# Changing a minibinder against Aspergillus RBP protein

The target is the RBP protein from Aspergillus.

Target sequence: MDQPLPSQERDYSFGKGYCWIMTATERAHIAQMLMVDISELSIRGNIMLQDRGVCSCCGKHTGLDDMVHNAMFAGVHTQEFMLNILKTGPTGPSPAHSIICSRCGTKHEGDYMWIPPAEVWDLDDK

Starting minibinder: MSEEIKKIIKKFIQRVSMSIMNYAKEKKQQGEELSEEEKEALTEVIKLLIEIYRKYLKDDKNLRDQLEFLLEHARKKWMSDEEVEELRELLNQ

Backbone model:
């Protein structure tokens, strides 16, 4: 099981942002939920308003797969929106929200929100 | 069977699976329930997807895992535990 890399923290005009680089396990899980091949996930991470946490119940590191899972079951985001973010990056903000752990179903309070400034997309691996 | 045709069939299964999940999600977001006719139709489509997978793509573990996820999504949205287990057994034969 992959451990996530430490999030890169940066100061932006909106405040602090945290770059979440997806693990291989997260990418596979997202591809499964979105019914695509893993090669169709062109972006490797995203900037989030909140840093990763660890699920207090099962120990899962909070990941972009939890964001996608919540969109599939809680109805916060569309699948097309998730694919666009994961492929090209966000074009605008989404509402911050709590998340439900995709492994065990435990709710975690927080401000999980995609951060949209296009200038940060050069965080892709070069 | 050519790898090109298998790729087309795989994409068909993936896209129809996505459409099923989107339809069920959209109904719930609009405050509507799936009708019994809709539940029955969606369940039959899922069964057909599984049969196509078994016939042409049985070796594809990633697609099998995707169909497992589709069944769990259906369980949470409309499908009974009994129907899910019947279809899961079919999927894994």
């Amino acid at each position: 099981m992959d451990q996530p890399l430490p999030s890169q923290e940066r100061d932006y005009s909106f405040g602090k942002g945290y770059c979440w680089i997806m693990t291989a396990t997260e990418r596979a899980h997202i591809a499964q939920m979105l019914m695509v091949d893993i090669s169709e996930l062109s972006i490797r991470g995203n900037i989030m308003l909140q840093d990763r946490g660890v699920c207090s119940c099962c120990g899962k590191h909070t990941g972009l797969d939890d964001m996608v899972h919540n969109a599939m079951f809680a109805g916060v985001h569309t699948q097309e929106f998730m694919l666009n973010i994961l492929k090209t990056g966000p074009t605008g903000p989404s509402p911050a929200h709590s998340i439900i752990c995709s492994r065990c179903g435990t709710k975690h309070e927080g401000d999980y929100m995609w951060i949209p400034p296009a200038e940060v997309w050069d965080l892709d691996d070069k | 069977m050519s790898e090109e045709i298998k790729k087309i069939i795989k994409k068909f299964i993936q896209r129809v699976s996505m459409s099923i999940m989107n339809y069920a999600k959209e109904k719930k977001q609009q405050g509507e329930e799936l009708s019994e006719e809709e539940k029955e139709a969606l369940t039959e489509v899922i069964k057909l997807l599984i049969e196509i997978y078994r016939k042409y793509l049985k070796d594809d573990k990633n697609l099998r895992d995707q169909l497992e996820f589709l069944l769990e999504h259906a369980r949470k949205k409309w499908m009974s535990d009994e129907e899910v287990e019947e279809l899961r057994e079919l999927l894994n034969q």

Every structure and every effect on binding described here comes from a computational prediction, and none from a measurement.

## Step 1: K10->E/Q14->R

We begin with K10->E/Q14->R, which ranks far below the starting design. In the binder's first helix, K10 forms a salt bridge with target D37, while Q14 hydrogen-bonds to that same aspartate and rests against target M35. The variant has no reliable placement on the target. Glutamate may repel D37, and arginine may fit poorly beside M35, but we cannot separate the two effects. The starting design remains our best so far, the incumbent.

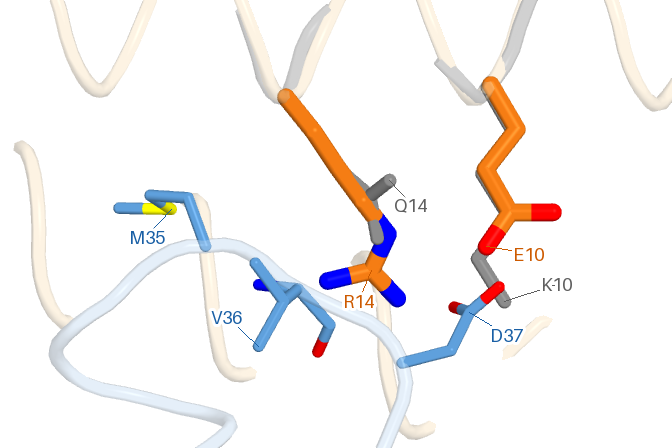
K10->E/Q14->R near target M35, V36 and D37, overlaid on the earlier pose, with old side chains gray, new ones orange and target residues blue. These views use one predicted model apiece and draw its polar contacts as dashes; only those that persist from model to model count as bonds in the text.

## Step 2: K25->N/Q66->L

K25->N/Q66->L also scores far below the incumbent. Binder K25 hydrogen-bonds to the backbone of target H77. Binder Q66, in the third helix, bonds to the backbone of target A31 and V36 and lies against Q32 and M35. Leucine cannot make those side-chain hydrogen bonds, which may matter, but the variant's pose is too uncertain to inspect. We keep neither change.

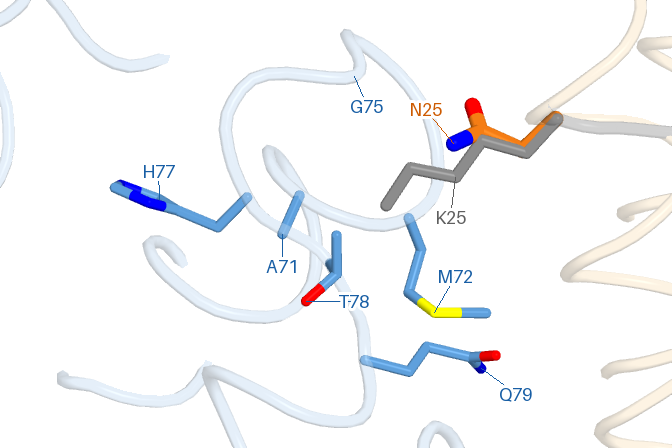
K25->N on the earlier pose, with target A71, M72, G75 and H77 to Q79.

## Step 3: K11->L/M21->R

With K11->L/M21->R, predicted affinity is much lower, and the incumbent stays. Binder K11 pairs with the charge of target E40, and binder M21 leans on target M35. The variant removes the salt bridge and puts a charge at a hydrophobic contact. Either could explain why no dependable pose emerges.

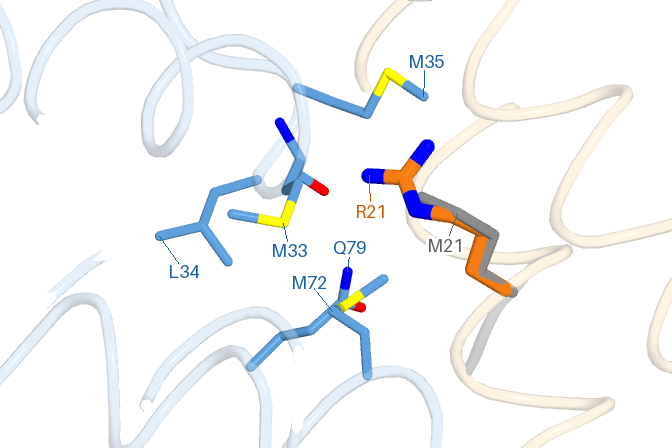
M21->R on the earlier pose, with target M33, L34, M35, M72 and Q79.

## Step 4: K25->N/K77->R

K25->N/K77->R outperforms the incumbent in silico. Where binder K25 reaches the backbone of target H77, the shorter N25 bonds to the backbone of target M72 and rests on F73. Binder position 77 goes from no stable contact to grazing target F73, and binder Q29 moves its hydrogen bond to the F73 backbone.

The binder seems to settle around this end of the target helix, though neither change can claim the credit alone. Notice that N25 also appears in step 2, which casts suspicion on L66 there. This variant becomes the incumbent.

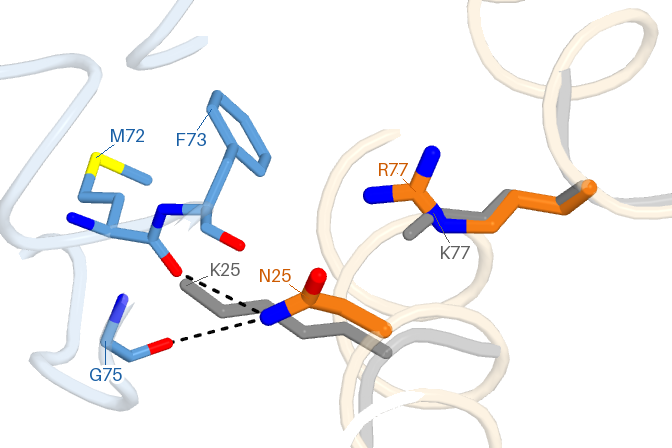
K25->N/K77->R with target M72, F73 and G75, the old binder overlaid on the new pose.

## Step 5: Q14->R/D65->L

Q14->R/D65->L ranks much lower. Binder Q14 contacts target M35 and D37, whereas binder D65 by now only brushes target Q32. The variant finds no convincing pose, and we drop it. R14 is common to this step and step 1, so a nearby aspartate may not be reason enough to add arginine.

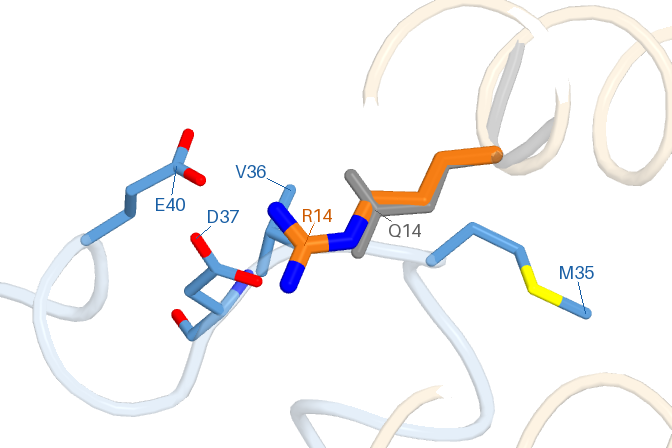
Q14->R on the earlier pose, with target M35, V36, D37 and E40.

## Step 6: Q66->M/H73->Y

The pair Q66->M/H73->Y underperforms badly in silico, leaving the incumbent in place. Methionine gives up the amide with which binder Q66 bonds to the backbone of target A31 and V36. Tyrosine enlarges the binder ring that sits against target F73. Lost hydrogen bonds and crowding are both plausible, but there is no trustworthy pose to decide between them.

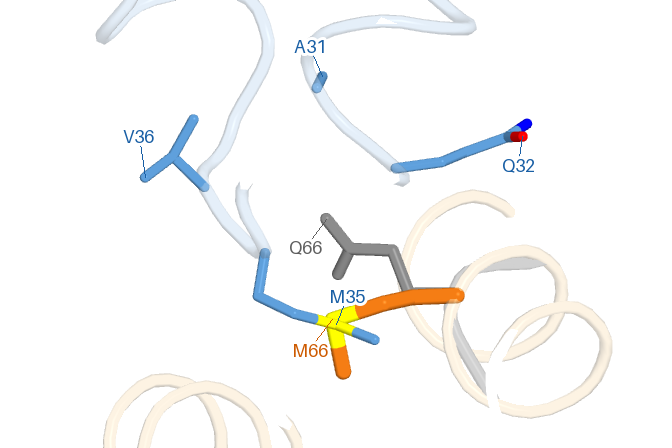
Q66->M on the earlier pose, with target A31, Q32, M35 and V36.

## Step 7: Q29->R/Q66->S

Q29->R/Q66->S scores above the incumbent. Binder R29 bonds to the backbone of target G75 instead of F73. Binder S66 trades glutamine's bonds to target A31 and V36 for one to the Q32 backbone, while staying against Q32 and M35.

The neighbors shift too. Binder M21, N25 and D65 gain packing against target M72, G75 and Q32, respectively. Binder N25 and H73 ease away from target F73, and binder F69 from Q32. Perhaps the small serine lets the helices reseat while still offering a hydrogen bond. We carry both changes forward.

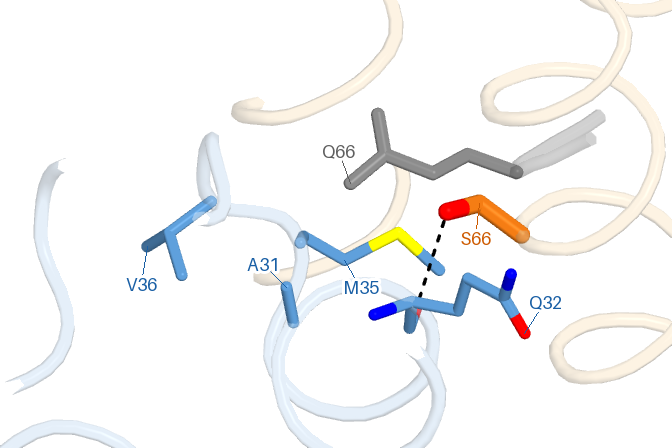
Q66->S with target A31, Q32, M35 and V36.

## Step 8: K11->M/R77->Q

Predicted affinity falls sharply with K11->M/R77->Q. In the incumbent, binder R77 now hydrogen-bonds to the backbone of target M72 and F73, and binder K11 still pairs with target E40. Neither replacement holds a stable contact, and binder R29 loses its bond to target G75. Carbonyls at the end of a helix suit a long, positive donor, and glutamine may be too short. The incumbent stands.

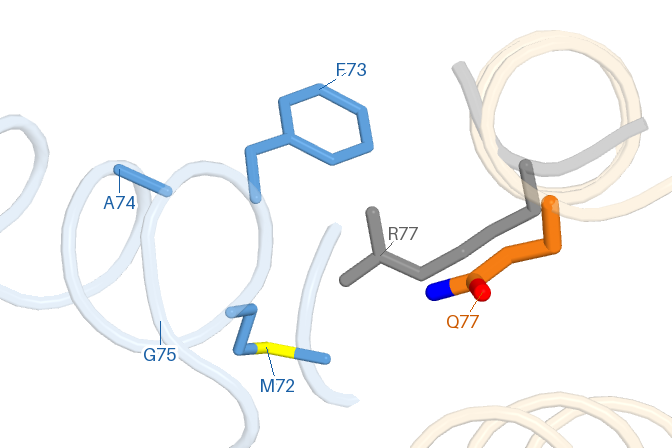
R77->Q with target M72, F73, A74 and G75.

## Step 9: N22->A/H73->L

N22->A/H73->L ranks far lower and is set aside. Binder N22 only skims target T78 and Q79, and binder H73 only skims target M72 and F73. Yet the variant cannot be placed with confidence. Such light contacts do not explain the result.

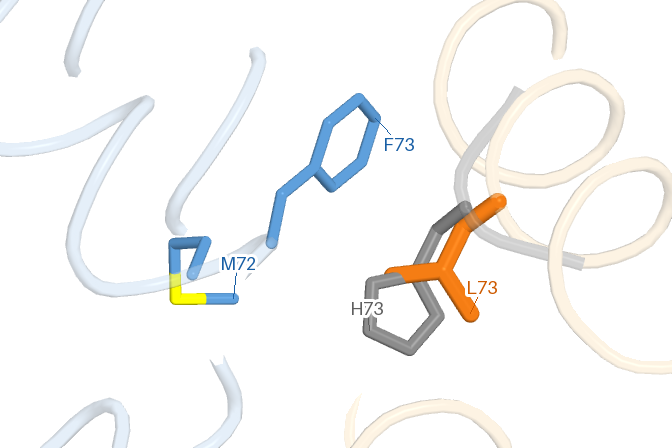
H73->L with target M72 and F73.

## Step 10: F69->S

On its own, F69->S scores below the incumbent. Binder F69 lies against target M33 and F73, whereas serine makes only glancing contact with Q32 and F73. The first helix rearranges: binder N22 picks up target T78 and Q79, and N25 moves from target G75 to V76. Binder M21 leaves target M72, and R29 loses its bond to G75. The ring probably fills a hydrophobic patch and steadies the pose, and it stays.

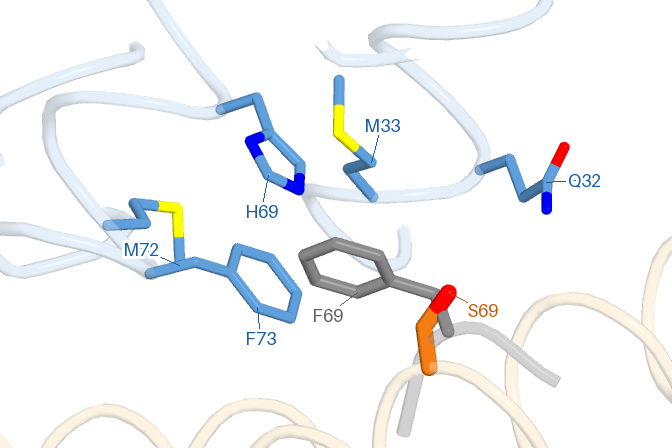
F69->S with target Q32, M33, H69, M72 and F73.

## Step 11: N25->A/R77->L

N25->A/R77->L underperforms by a wide margin in silico. Binder N25 and R77 both bond to the target backbone around M72, and neither new side chain can do so. A25 rests on target V76, and L77 finds no lasting partner. Binder M21, R29 and S66 also lose contacts. This end of the site appears to want hydrogen-bond donors, which the incumbent retains.

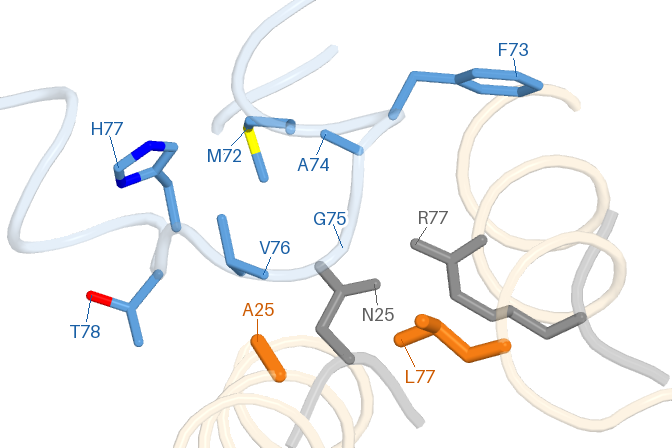
N25->A/R77->L with target residues M72 through T78.

## Step 12: K10->Y/D65->N

K10->Y/D65->N ranks about level with the incumbent. Binder K10 is by now only just in reach of target D37, and tyrosine has no consistent contact. Binder N65 lies against target Q32, as aspartate does. Binder N62 gains a bond to Q32, and binder F69 meets target H69, but the salt bridge from binder K11 to target E40 disappears. That bridge thus looks dispensable, at least with these gains to offset it. We keep the incumbent.

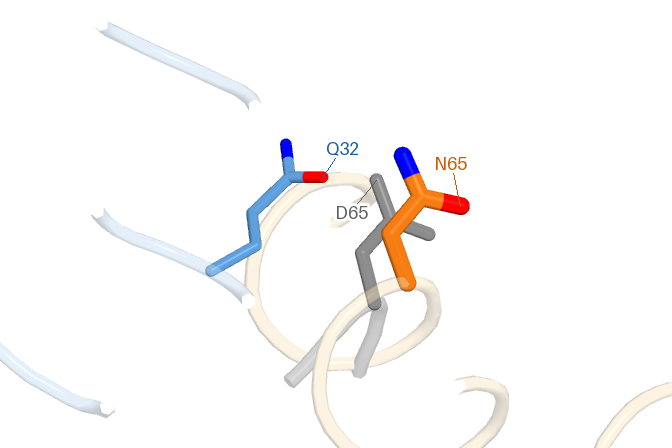
D65->N with target Q32.

## Step 13: K28->I/S66->Y

For K28->I/S66->Y, predicted affinity is far lower. Binder K28 lightly touches target F73 and A74, while binder S66 nestles against target Q32 and M35. No credible pose results. A bulky ring in serine's place is the likelier culprit, although I28 is not cleared, and both are discarded.

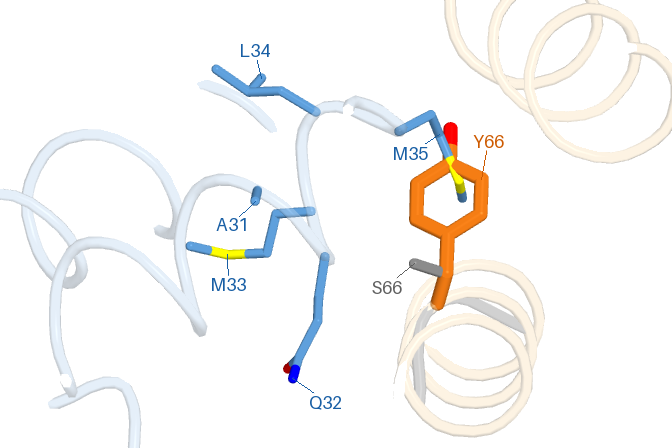
S66->Y on the earlier pose, with target residues A31 through M35.

## Step 14: F69->L/R77->N

F69->L/R77->N scores below the incumbent. Binder L69 keeps target M33 and adds Q32, but no longer covers target F73. Binder N77 loses arginine's backbone bonds, and binder K76 slips off F73 too. Binder H73 gains packing on that ring and N62 bonds to target Q32, apparently without making up the difference. The incumbent holds.

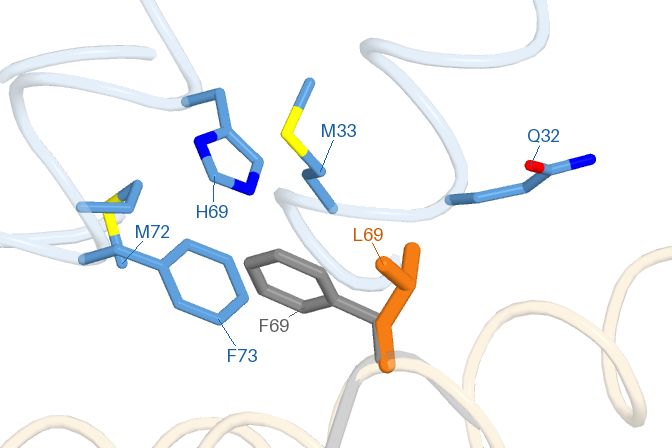
F69->L with target Q32, M33, H69, M72 and F73.

## Step 15: E72->A/R77->Y

The variant E72->A/R77->Y ranks much lower, so we leave it behind. Binder E72 rests against target F73, a contact alanine does not sustain. Binder Y77 merely grazes F73 in place of arginine's backbone bonds. Binder R29 loses its bond to target G75, and S66 its packing on Q32. Every replacement of R77 has now lost those backbone bonds and ranked lower, though always alongside another change.

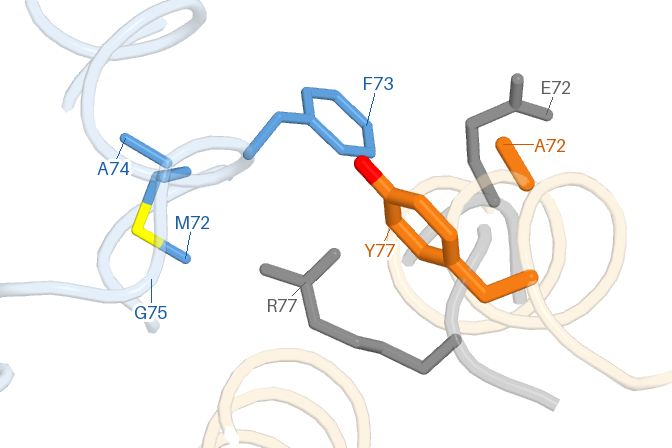
E72->A/R77->Y with target M72, F73, A74 and G75.

## Step 16: D65->L

The single change D65->L outperforms the incumbent in silico. Both side chains lie against target Q32, and binder N62 now hydrogen-bonds to that glutamine. The same bond appears in steps 12 and 14 without an improvement, so it is probably not the whole story. Leucine may cover the methylene groups of Q32 better than a polar side chain does.

This also points toward R14 as the trouble in step 5, though the background differs. L65 joins the incumbent.

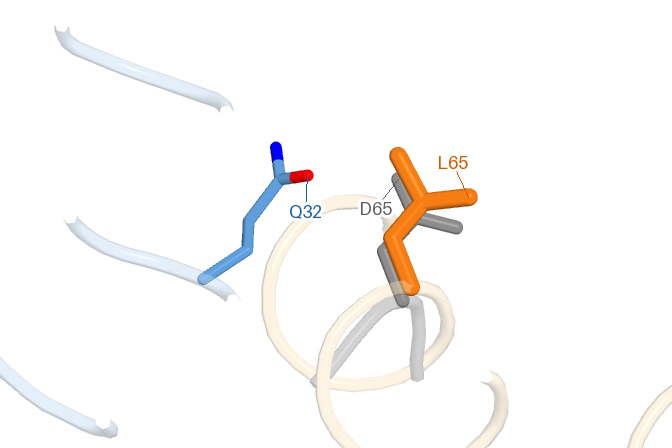
D65->L with target Q32.

## Step 17: S66->Q

S66->Q, a return to the starting residue, scores far below the incumbent. Glutamine swaps serine's bond to the target Q32 backbone for its old bonds to A31 and V36, and binder H73 regains target F73. But binder R29 stops packing against target G75, N62 loses its bond to Q32, and F69 leaves target M72. The longer side chain seems to favor a seating that no longer suits the rest of the binder. Restoring local hydrogen bonds is not enough, and serine stays.

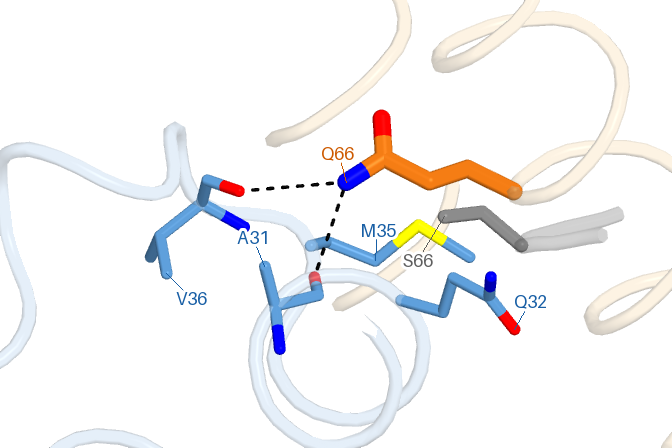
S66->Q with target A31, Q32, M35 and V36.

## Step 18: M21->Q

With M21->Q, predicted affinity is much lower. Binder M21 spans target M35 and M72, and the variant has no reliable pose. Glutamine is similar in size to methionine, so polarity is the likely problem, consistent with the arginine in step 3. We keep methionine.

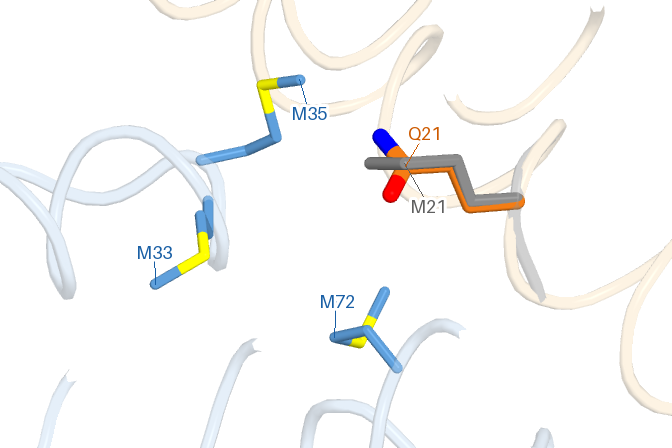
M21->Q on the earlier pose, with target M33, M35 and M72.

## The design with K25->N/Q29->R/D65->L/Q66->S/K77->R

The best design overall is the one from step 16. It ranks far above the start, and its interface is predicted with confidence.

Final sequence: MSEEIKKIIKKFIQRVSMSIMNYANEKKRQGEELSEEEKEALTEVIKLLIEIYRKYLKDDKNLRLSLEFLLEHARKRWMSDEEVEELRELLNQ

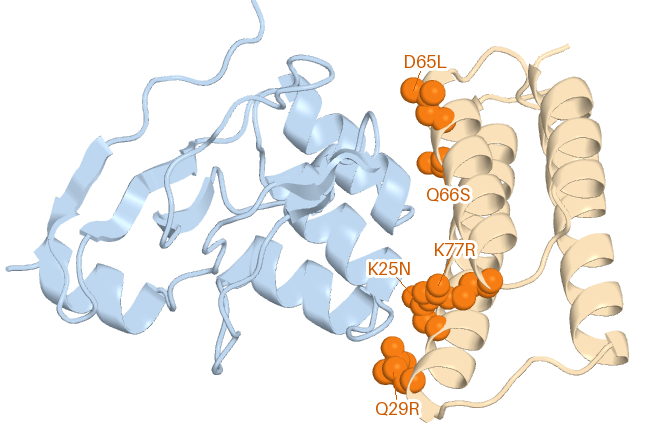
The final complex, with the target pale blue, the binder pale orange and side chains that differ from the start as orange spheres.

So what does this target want? The predictions favor a hydrophobic center. Binder M21 bridges target M35 and M72, with binder Q14, S17 and M18 also surrounding M35. Binder F69 supplies a large ring against target M33, H69, M72 and F73.

Along the target backbone from M72 to G75, they favor hydrogen-bond donors: a short asparagine at binder position 25 and long arginines at 29 and 77, with the caveat that these were only changed in pairs. Around target Q32, they favor leucine at binder position 65 and a small, polar serine at 66, supported by binder N62. The salt bridge between binder K11 and target E40 persists but seems less essential.

The changes to avoid, on these predictions, are polar or charged residues at binder position 21, smaller side chains at 69 and larger ones at 66. On the weaker evidence of paired changes, arginine at 14 and giving up the arginine at 77 are disfavored as well.